# Mutating a minibinder against a death-on-curing family toxin

The target is a death-on-curing family toxin from a type II toxin-antitoxin system of Thiotrichales.

Target sequence: MAYVLLSVEQIEYLHEEVLYDGELSGLAGDKSLASVLARVEHRLTYGLINDVYELAATYATVLAVGHVFNDGNKRTAFTTMNVCLVLNGIDPQFDVIEAADILIEIAQGKKNEQDLAVWLRNRTTNN

Starting minibinder: MKKINAKNLTLEEAREVLRELKEERKKLRAKAKDEKSEPIAFLILTQAAIYGFLEKFGGEEKAEKYLIKVARRFLR

The target site spans a helical stretch from Glu9 to Val18, the loop carrying Tyr20, another helical stretch from Arg75 to Leu87, and residues Asp91 to Ile97. All structures and binding outcomes here are computed, not measured. Each design mutates the binder's parent sequence, the best found up to that point.

## Arg25Tyr, Arg29Tyr, Ala49Leu and Phe57Ser

Arg25Tyr, Arg29Tyr, Ala49Leu and Phe57Ser are predicted to diminish binding greatly. In the parent, Arg25 forms a salt bridge with target Glu17, Arg29 hydrogen-bonds to target Leu19's backbone, and Phe57 rests on target Tyr13. Losing these could explain the result, but the mutant has no reliable pose.

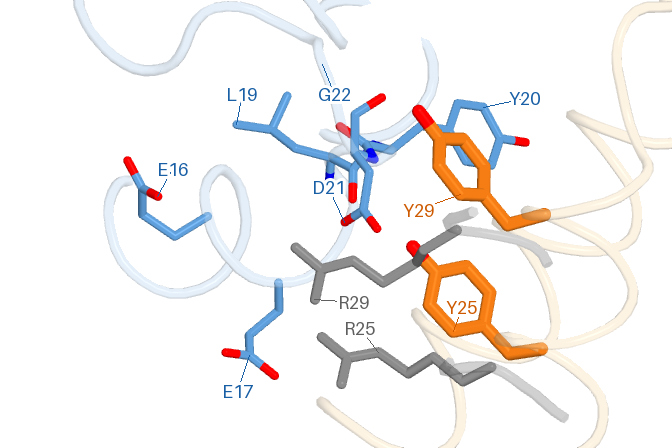
Arg25Tyr and Arg29Tyr overlaid on the parent pose near target Glu17 and Tyr20, with old side chains gray, new ones orange and target residues blue. These views use one predicted model apiece and draw its polar contacts as dashes; the text counts only contacts that most of the models share.

## Arg25Asn and Phe53Lys

With Arg25Asn and Phe53Lys, the modelled interaction gets much weaker. The parent's Phe53 sits among target Leu6, Tyr13, Leu14, Val83 and Leu87. Burying a charge there is probably costly, although the pose is uncertain and Arg25 is also gone.

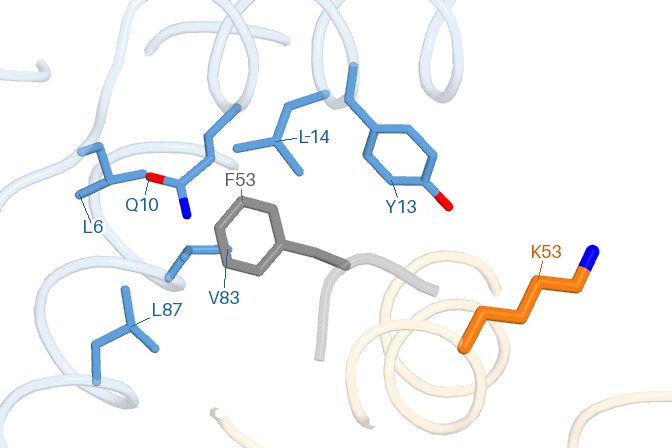
Phe53Lys overlaid on the parent pose near target Tyr13, Leu14 and Val83.

## Glu38Gln and Phe53Met

The Glu38Gln, Phe53Met design is expected to be a weaker binder. Gln38 loses the hydrogen bond to target Tyr20. Met53 still meets target Leu14 and Leu87 but misses Leu6 and Val83, suggesting that it fills this hydrophobic patch less well than a ring.

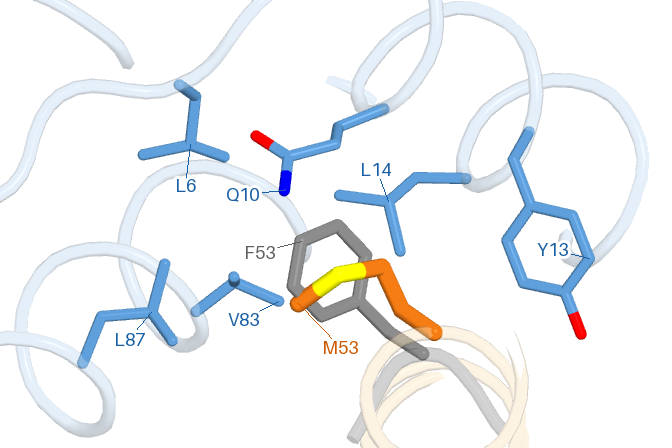
Phe53Met beside target Leu6, Leu14, Val83 and Leu87.

## Ala30Lys, Glu38Lys, Phe42Glu and Thr46Ile

Ala30Lys, Glu38Lys, Phe42Glu and Thr46Ile leave predicted binding about the same. Glu42 trades packing against target Phe78 and Val96 for a salt bridge with Arg75 and a hydrogen bond to Tyr20. Ile46 adds target Thr79, while Lys38 lets go of Tyr20. Gains and losses may cancel.

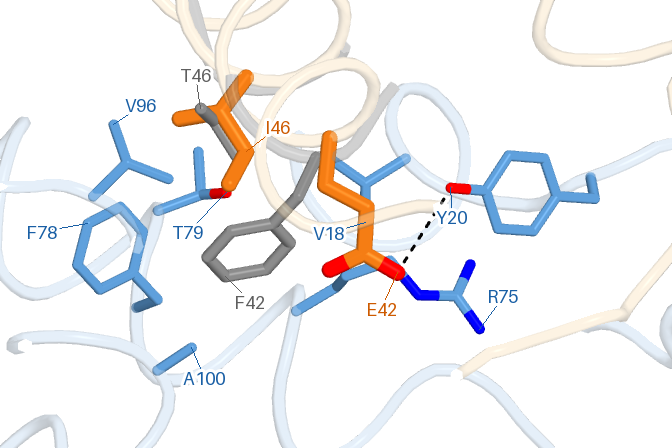
Phe42Glu and Thr46Ile near target Arg75, Phe78 and Thr79.

## Arg29Val, Phe42Leu, Leu45Tyr and Ala49Trp

Arg29Val, Phe42Leu, Leu45Tyr and Ala49Trp weaken the modelled interaction. Trp49 reaches target Glu17, Val18, Arg75 and Thr79. However, Val29 loses the hydrogen bond to target Leu19, Leu42 retains only Phe78, and Tyr45 merely grazes Tyr20, which may outweigh that gain.

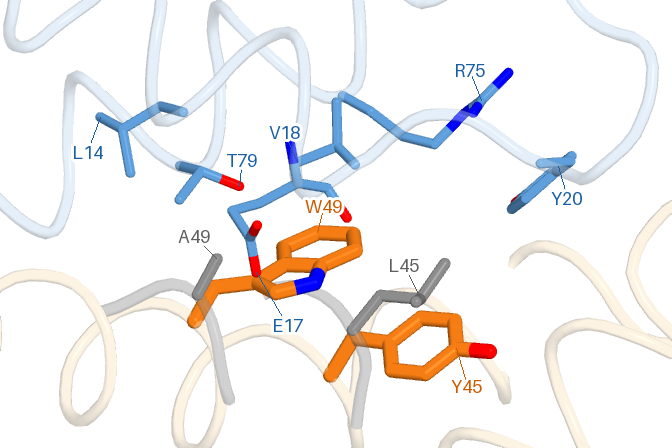
Ala49Trp and Leu45Tyr near target Glu17, Val18 and Tyr20.

## Glu38Leu and Phe42Trp

Predicted binding holds steady with Glu38Leu and Phe42Trp. Trp42 keeps target Arg75 and Phe78 and exchanges Val96 for Lys74, so a larger ring seems to fit. Leu38 leaves target Tyr20.

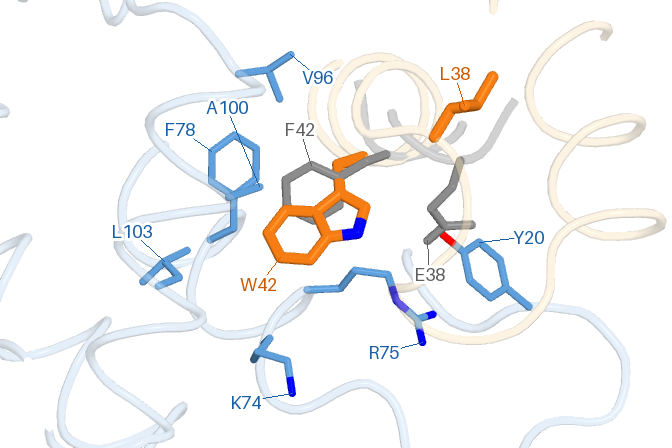
Phe42Trp and Glu38Leu with target Tyr20, Arg75 and Phe78.

## Glu38Asp and Ile50Leu

Glu38Asp with Ile50Leu makes little difference to predicted binding. The shorter Asp38 no longer reaches target Tyr20, and Leu50 keeps Val83 but loses Asn82. Neither lost contact appears essential.

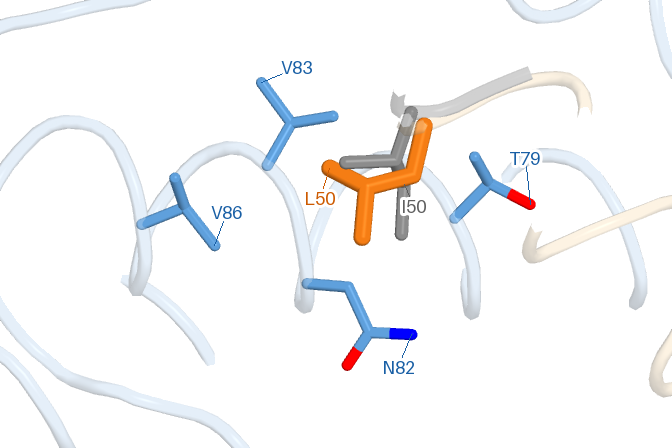
Ile50Leu beside target Asn82 and Val83.

## Arg29Phe and Phe57His

Arg29Phe and Phe57His are predicted to diminish binding, and the pose is uncertain. Phenylalanine cannot reproduce arginine's side-chain hydrogen bond to target Leu19, and histidine offers target Tyr13 a smaller, more polar ring. Either could matter.

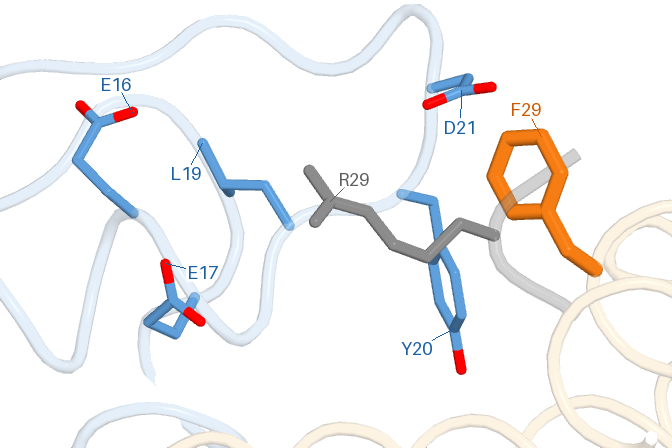
Arg29Phe overlaid on the parent pose near target Leu19 and Tyr20.

## Phe53Tyr and Tyr66Asp

The modelled interaction gets weaker with Phe53Tyr and Tyr66Asp, with no dependable pose. The added hydroxyl may suit the hydrophobic patch poorly, while aspartate replaces a ring that covered target Val86.

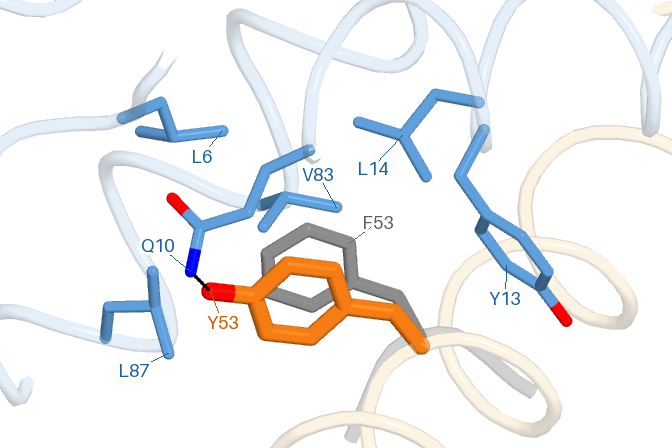
Phe53Tyr near target Leu14, Val83 and Leu87.

## Glu38Gln and Lys56Gln

Glu38Gln and Lys56Gln leave the modelled interaction essentially unchanged. Gln56 lies against target Tyr13 as lysine did, and Gln38 only brushes Tyr20. This points to Phe53Met as the likely cause of the loss in its earlier pairing with Glu38Gln.

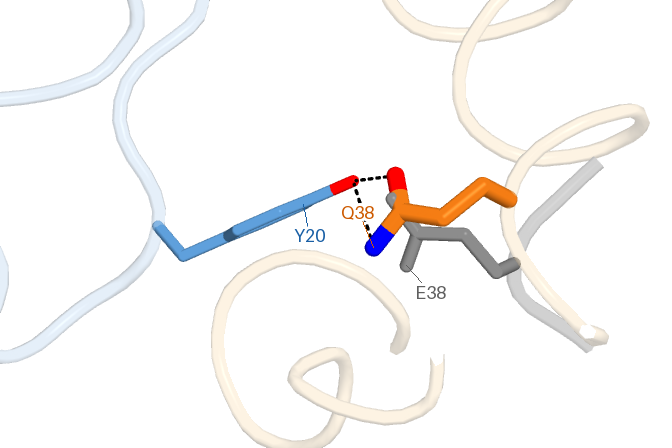
Glu38Gln beside target Tyr20.

## Glu38Ala and Lys56Arg

The Glu38Ala, Lys56Arg design is expected to bind about as well as its parent. Ala38 gives up target Tyr20, while Arg56 keeps Tyr13 and adds a salt bridge to Glu9. A new charge pair does not guarantee a net gain.

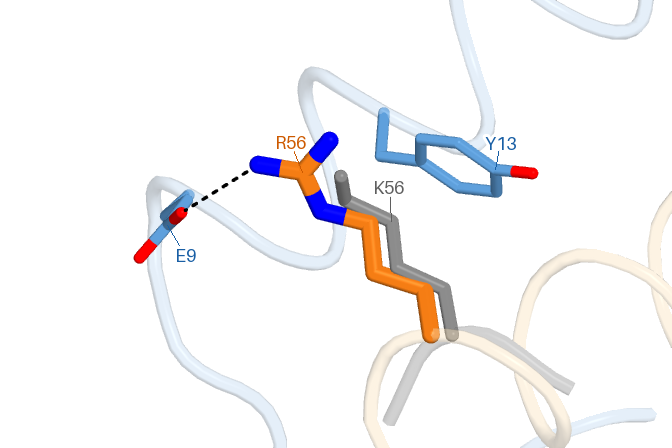
Lys56Arg beside target Glu9 and Tyr13.

## Thr46Met, Ile50Phe, Lys62Val and Arg73Tyr

Thr46Met, Ile50Phe, Lys62Val and Arg73Tyr have little effect on predicted binding. Met46 adds target Thr79, and Phe50 exchanges target Asn82 for Val86, which the binder's Leu54 no longer covers. Packing seems mostly redistributed. Positions 62 and 73 lose only marginal contacts.

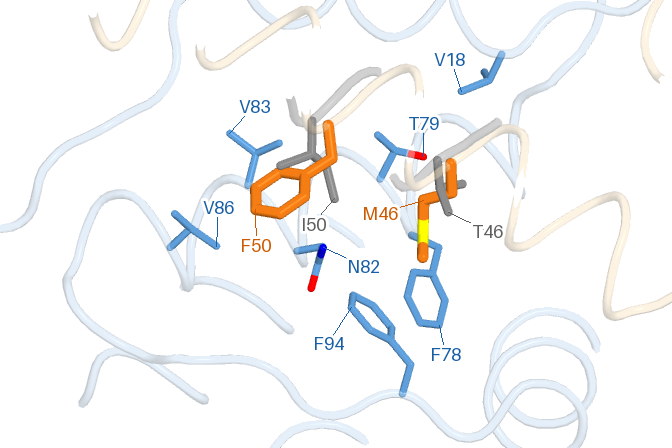
Thr46Met and Ile50Phe near target Phe78, Thr79, Val83 and Val86.

## Gly52Arg and Arg73His

Gly52Arg and Arg73His are predicted to boost binding, and this design becomes the parent sequence. Gly52 offered only a backbone hydrogen bond to target Tyr13, whereas Arg52 lies against target Glu17 and forms a salt bridge. Arginine also favors helices more than glycine does. His73 makes no lasting contact, so Arg52 is the likelier contributor, though it is not tested alone.

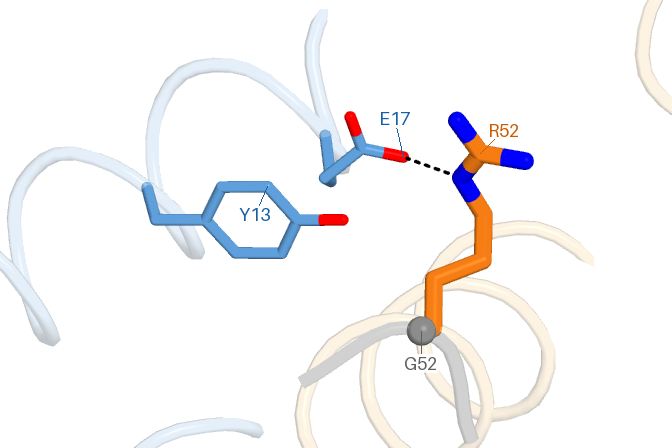
Gly52Arg beside target Tyr13 and Glu17.

## Leu43Phe and Phe53Leu

Leu43Phe with Phe53Leu is expected to give a much weaker binder, whose pose is unresolved. Leucine may underfill the patch around target Leu14 and Val83, while Phe43 may crowd target Val96, where Leu43 rested.

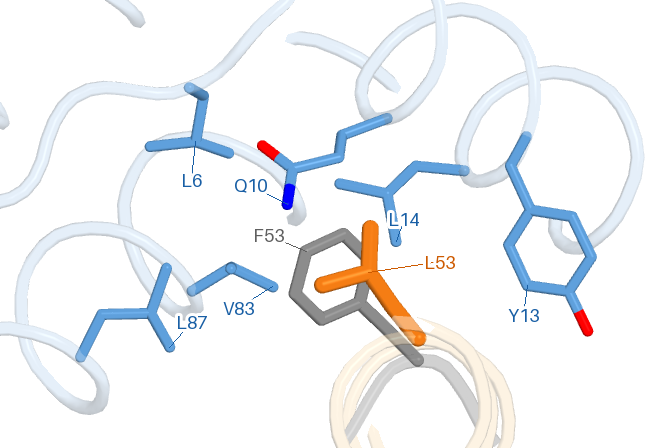
Phe53Leu overlaid on the parent pose near target Leu14 and Val83.

## Ala49Trp and Phe57Ser

Ala49Trp and Phe57Ser sharply weaken the modelled interaction and leave no trustworthy pose. Ala49 lies close against target Glu17, where tryptophan may be too bulky. Serine removes the ring that covered target Glu9, Gln10 and Tyr13.

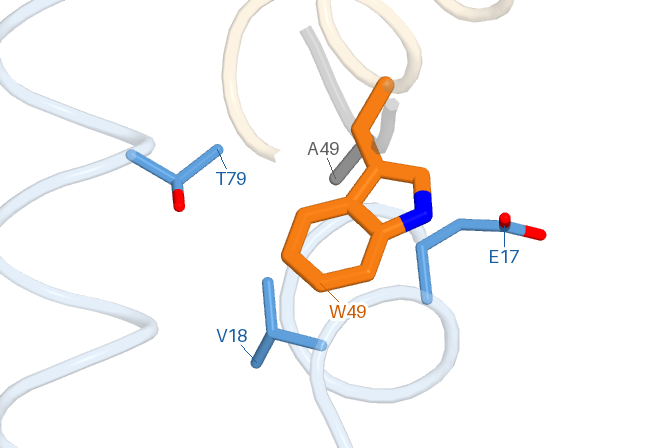
Ala49Trp overlaid on the parent pose near target Glu17, Val18 and Thr79.

## Lys31Glu, Pro39Ala, Phe42Glu and Leu43Asn

With Lys31Glu, Pro39Ala, Phe42Glu and Leu43Asn, the modelled interaction gets stronger, and all are carried forward. Glu42 gives up broad aromatic packing for a salt bridge with target Arg75. Ala39 and Asn43 preserve contact with target Ile97 and Val96 respectively, and Glu31 has no steady partner. The charge pair may help, but Phe42Glu also appeared in a neutral design, so the other mutations may matter.

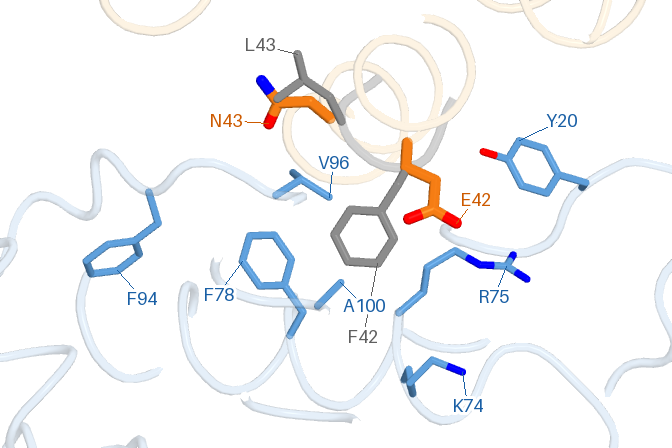
Phe42Glu and Leu43Asn near target Arg75, Phe78 and Val96.

## Glu38Lys, Glu42Tyr, Leu54Asn and Lys62Val

Glu38Lys, Glu42Tyr, Leu54Asn and Lys62Val are predicted to diminish binding. Tyr42 regains target Phe78 but sacrifices the Arg75 salt bridge, and polar Asn54 abandons target Val86. Both are plausible causes, whereas positions 38 and 62 had little contact to lose.

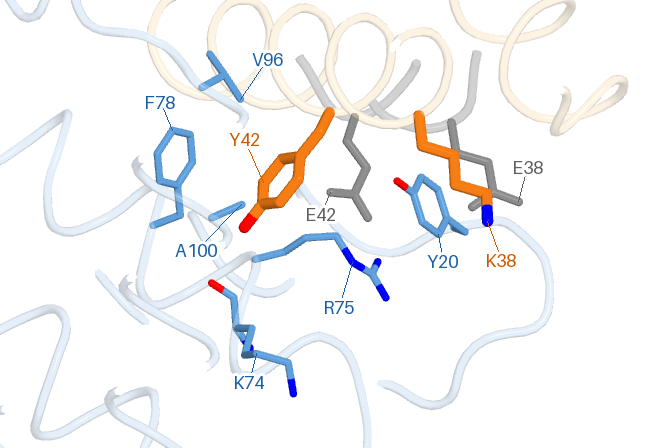
Glu42Tyr and Glu38Lys with target Tyr20, Arg75 and Phe78.

## Thr46Ile and Gly59Leu

The Thr46Ile, Gly59Leu design is expected to be a stronger binder, and both mutations are kept. Thr46 met target Phe78, while the more hydrophobic Ile46 also reaches Thr79 and Val96, perhaps covering surface vacated by Phe42. Leu59, in a loop, only skims target Leu87. Thr46Ile earlier belonged to a neutral design, so its share is uncertain.

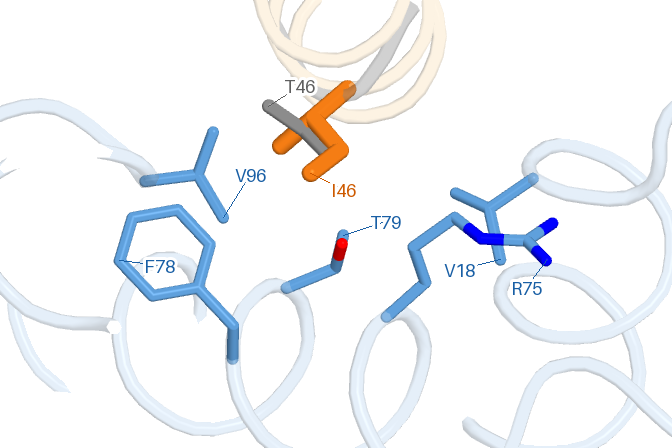
Thr46Ile beside target Phe78, Thr79 and Val96.

## What the target wants from a binder

The best design carries Lys31Glu, Pro39Ala, Phe42Glu, Leu43Asn, Thr46Ile, Gly52Arg, Gly59Leu and Arg73His. It is predicted to bind far more strongly than the starting sequence, with a confidently modelled interface.

Final sequence: MKKINAKNLTLEEAREVLRELKEERKKLRAEAKDEKSEAIAENILIQAAIYRFLEKFGLEEKAEKYLIKVARHFLR

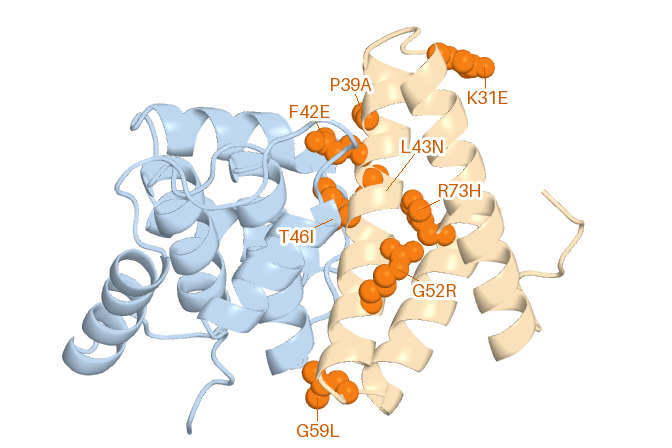
The final complex, with the target pale blue, the binder pale orange and mutated side chains as orange spheres.

The predictions favor a hydrophobic face on the binder's second helix. Phe53 covers target Leu14, Val83 and Leu87, and Phe57 rests on Tyr13. Ile46 meets target Phe78, Ile50 meets Val83, and Leu54 joins Tyr66 from the third helix at Val86. Complementary charges flank this face: binder Glu42 pairs with target Arg75, Arg52 with Glu17, and Lys69 with Asp91. Binder Arg29 and Leu45 lie against target Tyr20.

Binder position 38 tolerates varied side chains, 50 accepts other hydrophobic ones, and 56 accepts other long polar ones. The predictions argue against replacing Phe53, Phe57 or Arg29, enlarging Ala49, or putting small polar residues at 54 or 66, although each of these changes was tested only alongside others.